Nanobody designs against a Bacillales Knr4/Smi1-like domain-containing protein

Target: MKLKQLFQNKKVLFTGGVELSEVEKAEKELSVSFPEDYKELLIEYGAISVGSHEISALGVEGDLNVVELTKEEREFAPNNELQEYIVIQNLGIEGLLIVLDSEGNVYEYVNGKFKKIYKDFYSYLKMEICV

Starting nanobody, numbered sequentially along the chain: QVQLQESGGGLVQAGGSLRLSCAASGNTSSIDAMGWYRQAPGKEREFVAAIFGSGKTAYADSVKGRFTISRDNAKNTVYLQMNSLKPEDTAVYYCASDDYPYWGQGTQVTVSS

Predicted starting complex, target first:
């Protein structure tokens, strides 16, 4: 599914994409395969801002670097429960995170609890971010 | 309509500092994110730094630790503090917002050795 159509006619700021080799390096560093639709974001767009929503990516340093964010949150999570997830968003509401698994499932994560909210990243963008 | 105006560029020696400003005017209530991009002669425009509605920031790898983006919401103005400047930072710097067709005219930064 092409993300281009979701962003068409939206007020969006992009940081710019990275090469596939940088995505593969991030996958190795986090020991998680990234879903294909999330890789499309990373390669074509980078970190994005749409309205009040911000999605972490690669090719940037700081608050929106997905590797830095995932490693930081893994250090705080109990029982190593985030080791097979990537953290794509910190919503800033008492530790509420949006995380992905390698199969593309999207979860809300807070206080050791996962709630699956979408079957893939594209659906999450379509229904929650690009409204 | 939103208008963006960059300022603060100039000629500086390597190792020096400059502070760029981007003032937004017009219907600015719809702006959540603002950022800086740059374009060197013969190169594509590239991302430099952004500040988002949440206050989160992002930087290109090439400027991390040297550049700092900040925002004054009361003035609808974003600043780029550029320290430890290098000749490769020479470019026209453009401000942008999440309303993307509004590129400013840019401000020239030239870093001499």
């Amino acid at each position: 599914m092409k993300l281009k159509q979701l962003f068409q006619n939206k007020k969006v700021l992009f940081t710019g994409g990275v090469e596939l080799s940088e995505v593969e390096k991030a996958e190795k560093e986090l020991s998680v395969s990234f879903p294909e639709d999330y890789k499309e974001l990373l390669i074509e767009y980078g970190a994005i801002s749409v309205g009040s929503h911000e999605i972490s990516a690669l090719g940037v340093e700081g608050d929106l670097n997905v590797v830095e964010l995932t490693k930081e949150e893994r250090e705080f999570a109990p029982n190593n429960e985030l080791q097979e997830y990537i953290v794509i968003q910190n919503l800033g509401i008492e530790g509420l995170l949006i995380v992905l698994d390698s199969e593309g499932n999207v979860y809300e994560y807070v206080n050791g609890k996962f709630k699956k909210i979408y079957k893939d990243f594209y659906s999450y963008l379509k229904m929650e971010i690009c409204v | 309509q939103v208008q963006l105006q960059e300022s603060g560029g100039g000629l500086v020696q390597a190792g020096g500092s400059l502070r760029l400003s981007c003032a937004a005017s017009g219907n600015t209530s719809s702006i959540d994110a603002m950022g800086w991009y740059r374009q060197a002669p013969g190169k594509e425009r590239e991302f430099v730094a952004a500040i988002f509605g949440s206050g989160k920031t992002a930087y290109a790898d090439s400027v991390k630790g040297r550049f700092t983006i900040s925002r004054d919401n009361a003035k609808n103005t974003v600043y780029l503090q550029m320290n430890s400047l290098k000749p490769e930072d020479t470019a026209v710097y453009y401000c942008a917002s999440d309303d993307y067709p509004y590129w400013g005219q840019g401000t020239q930064v030239t870093v001499s050795s």

All structures and binding effects here were computed, not measured, and may be mistaken.

1. With leucine in place of both Ala33 (CDR1) and Phe52 (CDR2), and glycine in place of Ser54 (CDR2), the nanobody's predicted grip on the target loosened sharply. No reliable pose emerged. Ala33 had rested on the target's Leu13, Phe52 had covered its Ser49, Glu54 and Leu64, and Ser54 had hydrogen-bonded to its Glu54. Crowding, a smaller hydrophobic surface or the missing hydroxyl could each have contributed. The starting design remained the reference.

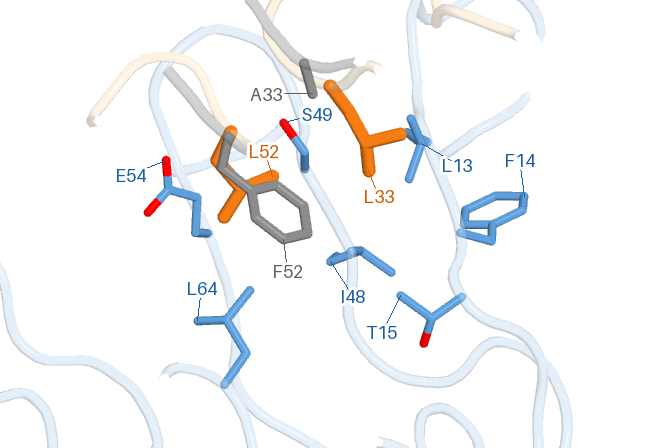
Leucines in place of Ala33 and Phe52, laid onto the starting pose near target Leu13, Ser49, Glu54 and Leu64, with old side chains gray, new ones orange and target residues blue. The close-ups each come from a single predicted structure, whose polar contacts are dashed; the discussion ignores those that don't recur across predictions.

2. As for tyrosine in place of Asp32 (CDR1), tryptophan in place of Gly53 (CDR2) and arginine in place of Tyr100 (CDR3), the binder ended up with better predicted binding. Asp32 had only grazed the target's Gly51 and Ser52, whereas Tyr32 lay against both. Trp53 also covered Ser52 and kept the backbone hydrogen bond to target Glu54. Broad rings plausibly suited these small, exposed residues. Arg100 just brushed target Lys10, and the binder's Tyr102 replaced Asp98 in bonding to the backbone of target Val12. This became the reference.

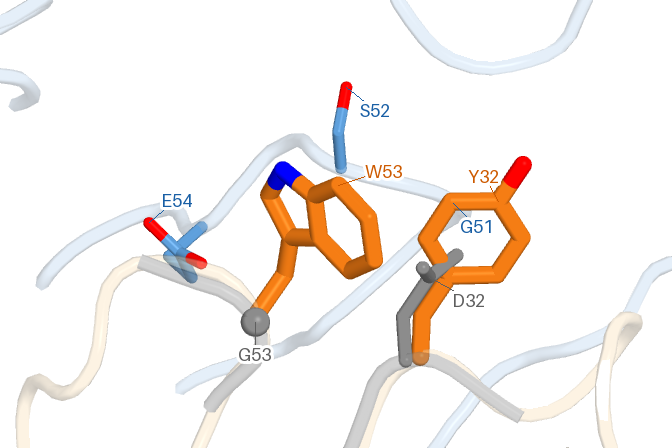
Tyrosine in place of Asp32 and tryptophan in place of Gly53, with target Gly51, Ser52 and Glu54.

3. Aspartate in place of Tyr32, threonine in place of Asp99 (CDR3) and isoleucine in place of Arg100 sent predicted binding far below the reference. The model found no convincing pose. The swaps removed the ring over target Gly51 and Ser52, along with Asp99's salt bridge to target Lys11. The starting design had docked with Asp32, so that reversal alone was an unlikely explanation.

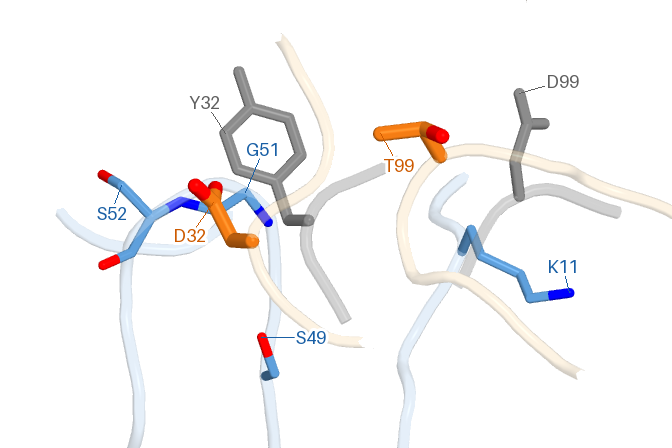
Aspartate in place of Tyr32 and threonine in place of Asp99, with target Lys11, Gly51 and Ser52.

4. With serine in place of Phe52, glutamate in place of Asp99 and aspartate in place of Arg100, engagement with the target likely faded badly, and the computed pose was uncertain. Glutamate kept the charge that had paired with target Lys11, but serine was too small to span target Ser49, Glu54 and Leu64 as Phe52 had. That lost packing was a plausible cause, though the charge reversal at binder position 100 came with it.

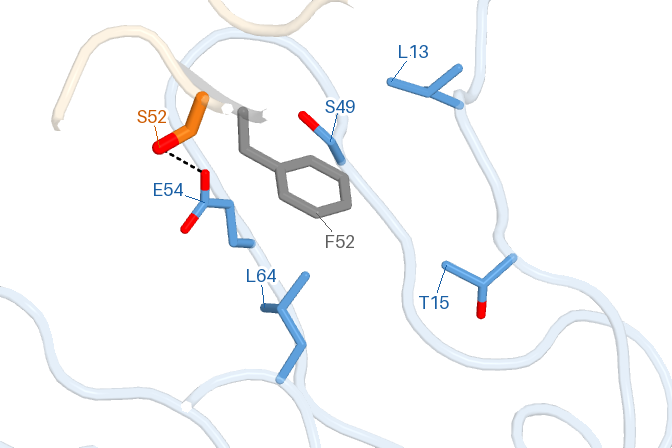
Serine in place of Phe52, with target Leu13, Ser49, Glu54 and Leu64.

5. According to the prediction, aspartate in place of Tyr32, leucine in place of Trp53 and threonine in place of Asp99 made the binder much worse at holding the target. It had no dependable pose. Both rings over target Ser52 were gone, as was the charge facing target Lys11. Design 3 shared two of these swaps, which cast suspicion on the pair without separating them.

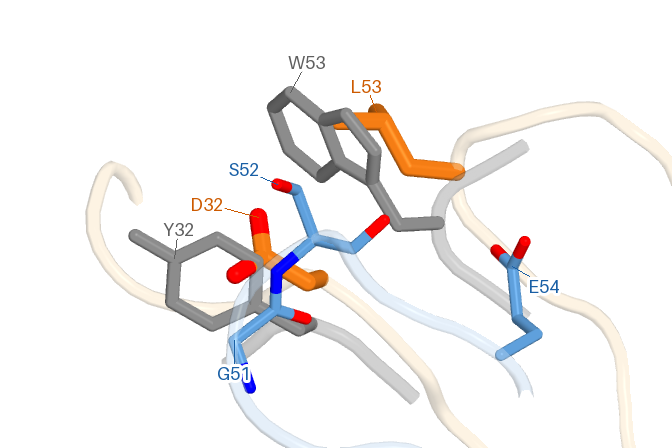
Aspartate in place of Tyr32 and leucine in place of Trp53, with target Gly51, Ser52 and Glu54.

6. With phenylalanine in place of Ser30 (CDR1), lysine in place of Thr57 and tryptophan in place of Tyr59 (both CDR2), the modelled grip tightened. Lys57 and Trp59 preserved the backbone hydrogen bonds to target Asp63 and Glu61, and the larger ring added packing on target Gly62. Phe30 bonded to target Lys11 through its backbone, having no hydroxyl. The binder's Asp98 regained its backbone pairing with target Val12, and its Asp61 no longer sat near the like-charged target Glu22. Any of these might have helped, and the design became the reference.

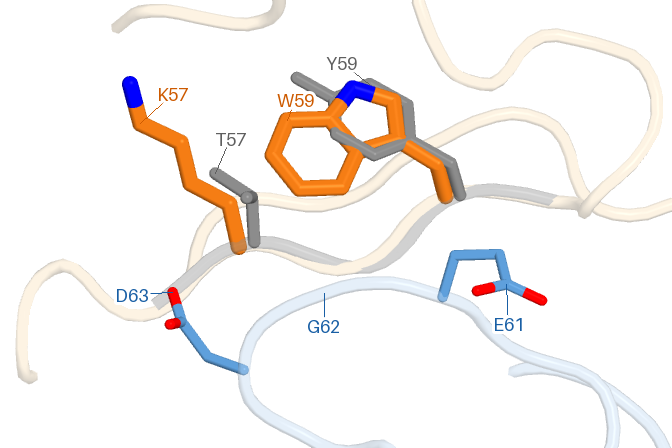
Lysine in place of Thr57 and tryptophan in place of Tyr59, with target Glu61, Gly62 and Asp63.

7. As for threonine in place of Lys57, proline in place of Asp99 and glycine in place of Pro101 (CDR3), the binder ended up binding better in the prediction. Thr57 made the same backbone bonds to target Asp63 as lysine had. Pro99 left target Lys11 for the hydrophobic Leu13 and Phe14, a good match for its nonpolar ring, and the binder's Ala50 and Phe52 also closed onto Leu13.

Gly101 made no lasting contact but may have let the loop resettle. Asp98 now bonded to the target's Val12 backbone through its side chain, while Phe30 lost its bond to target Lys11. All three swaps were carried into the new reference.

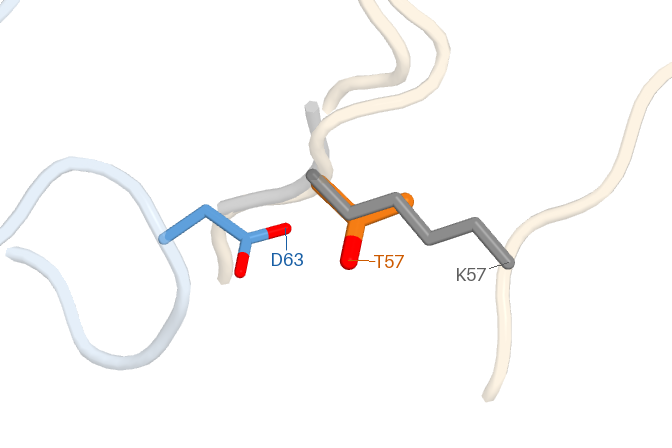
Threonine in place of Lys57, with target Asp63.

8. Aspartate in place of Ala33, tryptophan in place of Phe52 and glutamate in place of Asp98 (CDR3) put predicted binding steeply down against the reference. No trustworthy pose was found. A charge beside the nonpolar target Leu13 was probably costly, tryptophan may have overfilled the space next to it, and the longer glutamate may have missed Asp98's bond to target Val12.

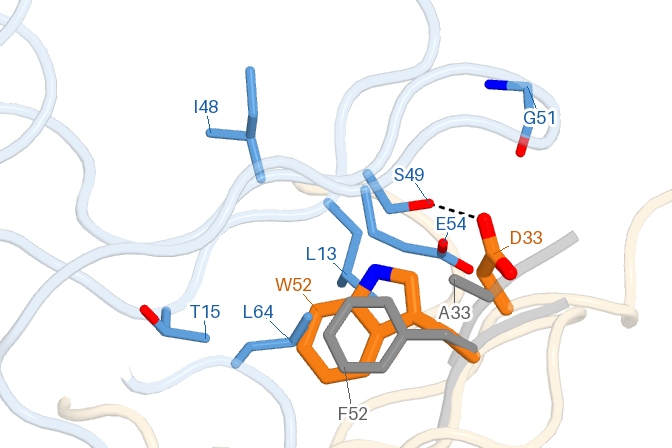
Tryptophan in place of Phe52 and aspartate in place of Ala33, with target Leu13, Ser49, Glu54 and Leu64.

9. With tyrosine in place of Phe52, tryptophan in place of Asp98 and glutamate in place of Pro99, predicted engagement faded greatly. Tyr52 still covered target Ser49, Glu54 and Leu64, and Glu99 touched target Phe14. Neither reached target Leu13, and the binder's Ala50 lost it too, although its Tyr37 gained a contact there. Trp98 packed on target Lys11 and Val12 but bonded to the backbone of Lys10 instead of Val12. Thinner cover on Leu13 may have outweighed the new contacts.

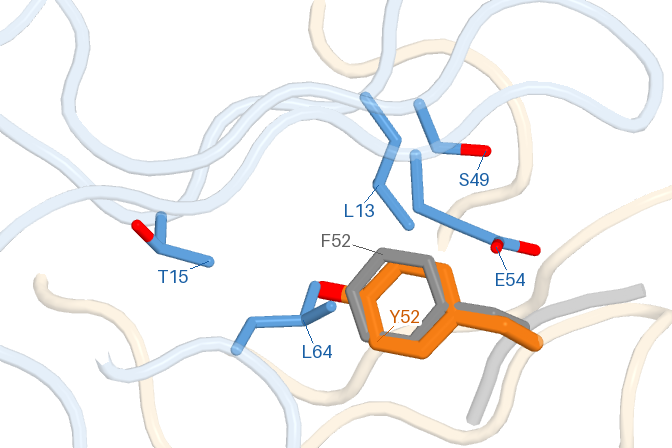
Tyrosine in place of Phe52, with target Leu13, Ser49, Glu54 and Leu64.

10. According to the prediction, alanine in place of Tyr32, tyrosine in place of Thr57 and glycine in place of Asp98 left the binder far worse at holding the target. Its placement was unresolved. The swaps stripped away the side chains on target Gly51, Ser52 and Val12. Thr57 had bonded to target Asp63 through its backbone, which tyrosine could in principle also do, so the two truncations seemed likelier causes.

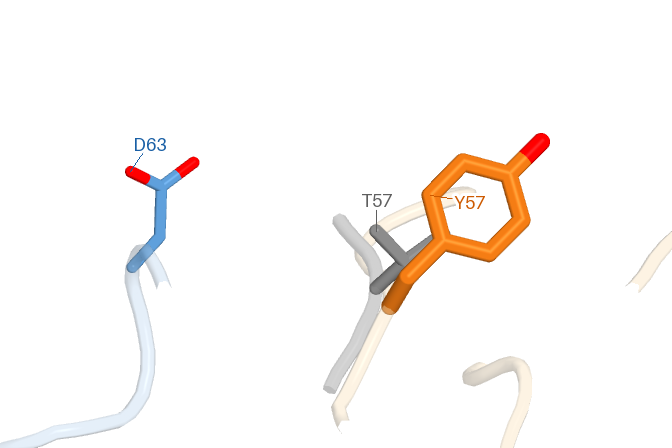
Tyrosine in place of Thr57, with target Asp63.

11. With methionine in place of both Tyr32 and Pro99, and histidine in place of Lys56 (CDR2), the computed grip loosened severely and no pose was credible. Lys56 had formed a salt bridge with target Glu54, packed on Asp63 and bonded to the Asn90 backbone. Histidine, shorter and mostly neutral, was unlikely to do all three. The methionines also replaced two rigid rings with flexible chains.

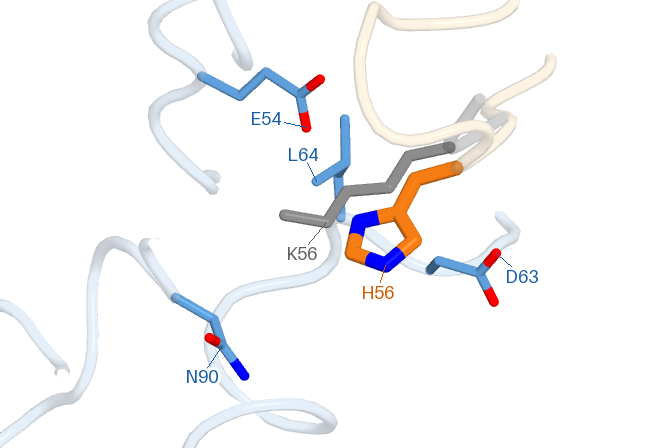
Histidine in place of Lys56, with target Glu54, Asp63, Leu64 and Asn90.

12. As for alanine in place of Tyr32, threonine in place of Trp53 and phenylalanine in place of Arg100, modelled binding ended up much worse. In the reference, Arg100 lay along target Phe7, Val12 and Phe14 and hydrogen-bonded to the backbones of Phe7 and Lys10. Phe100 kept that packing and added target Tyr45, but could not donate the bonds. Ala32 and Thr53 only skimmed the target, leaving its Ser52 uncovered.

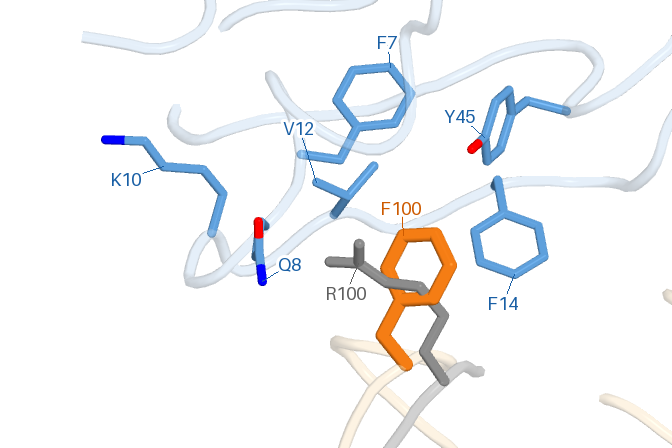
Phenylalanine in place of Arg100, with target Phe7, Lys10, Val12, Phe14 and Tyr45.

13. Serine in place of Tyr32, glutamine in place of Ser97 (CDR3) and aspartate in place of Pro99 took predicted binding far below the reference. Ser32 had no stable contact, and Gln97 stayed as marginal as serine had been. Asp99 touched target Phe14 and paired backbones with Val12, but gave up Leu13. The binder's Asp98 lost its bond to target Val12, and its Arg100 slipped off Phe7 and Val12, suggesting that proline had helped position its neighbours.

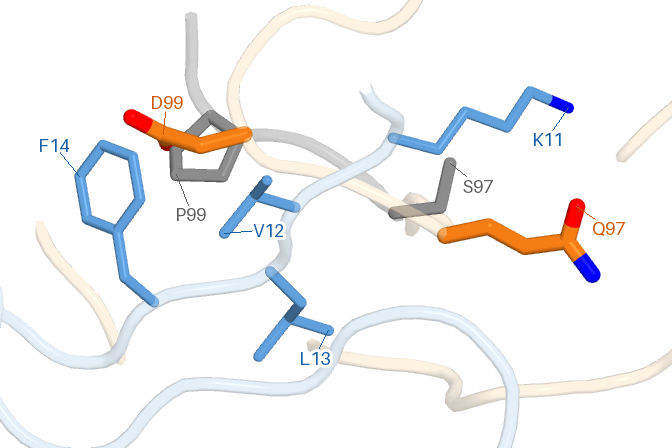
Aspartate in place of Pro99 and glutamine in place of Ser97, with target Lys11, Val12, Leu13 and Phe14.

14. With isoleucine in place of Ala50 (CDR2), lysine in place of Ala96 (CDR3) and tryptophan in place of Arg100, modelled engagement fell away markedly. Ile50 and Lys96 both pressed on target Leu13, while the binder's Phe52 lost touch with it, perhaps through crowding. Trp100 retained none of arginine's contacts. The binder's Tyr32 shifted from target Gly51 toward His53 and Glu54, and its Trp53 left target Ser52.

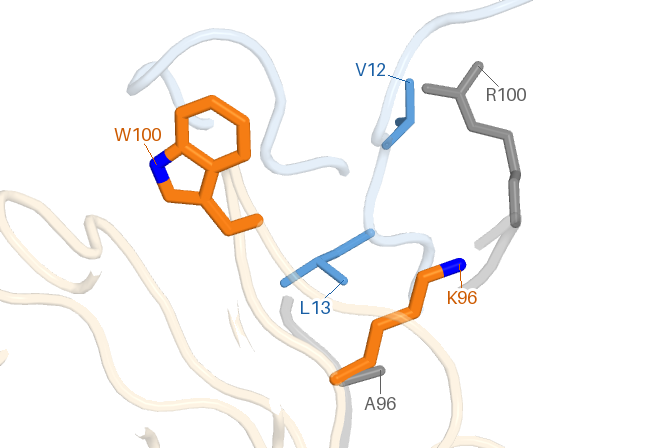
Tryptophan in place of Arg100 and lysine in place of Ala96, with the earlier binder laid onto the new pose beside target Val12 and Leu13.

15. According to the prediction, phenylalanine in place of Tyr32, isoleucine in place of Phe52 and glycine in place of Arg100 made the binder far worse at holding the target. Phe32 preserved the packing on target Gly51 and Ser52, which pointed toward the other swaps. Ile52 kept only target Glu54 of phenylalanine's partners, and Gly100 made no steady contact. The binder's Ser54 and Asp98 also lost their hydrogen bonds to target Glu54 and Val12.

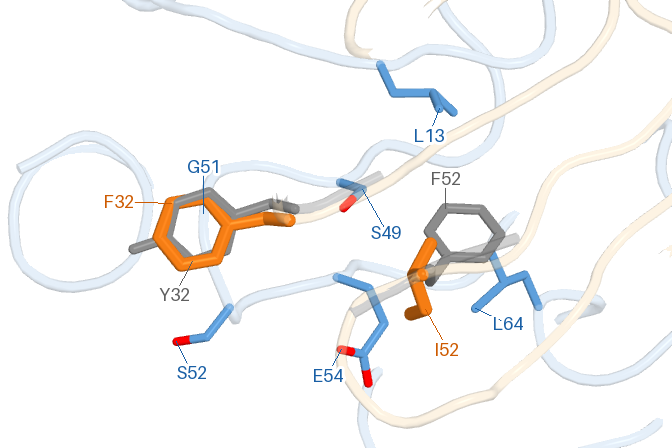
Isoleucine in place of Phe52 and phenylalanine in place of Tyr32, with target Leu13, Ser49, Gly51, Ser52, Glu54 and Leu64.

Design 7 was the best overall, with a confidently modelled interface and far better predicted binding than the start. It carried Phe30, Tyr32, Trp53, Trp59, Pro99, Arg100 and Gly101.

Final nanobody: QVQLQESGGGLVQAGGSLRLSCAASGNTSFIYAMGWYRQAPGKEREFVAAIFWSGKTAWADSVKGRFTISRDNAKNTVYLQMNSLKPEDTAVYYCASDPRGYWGQGTQVTVSS

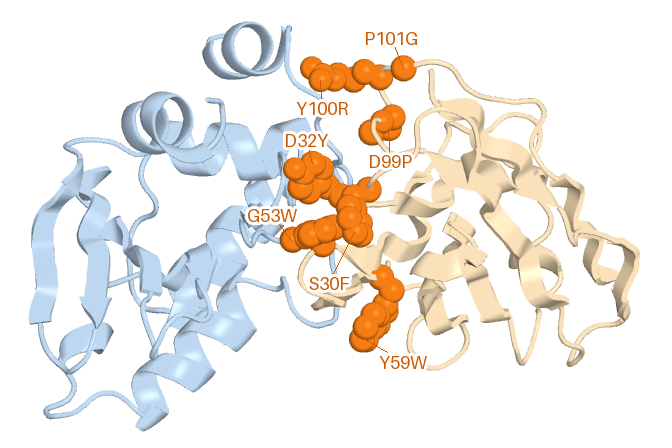
The final complex, with the target pale blue, the binder pale orange and side chains that differ from the start as orange spheres.

Swaps always came in threes, so the preferences at single positions were inferred. The predictions favored close nonpolar packing around target Leu13, from the binder's small Ala33 and Ala50, its Pro99 and its Phe52, which also covered target Ser49, Glu54 and Leu64. They favored aromatic rings at binder positions 32 and 53 over target Gly51 and Ser52, and at 59 beside target Glu61 and Gly62.

Among polar groups, they favored the binder's Ser54 and Lys56 against target Glu54, and its Asp98 and Arg100 bonding to the target backbone at Phe7, Lys10 and Val12. Backbone bonds from binder positions 57 and 59, with the framework residues Tyr37, Phe47 and Lys64, completed the main interface. The changes to avoid, on these predictions, were added bulk or charge around target Leu13, loss of the rings over target Ser52, and replacement of the binder's Phe52 or Arg100.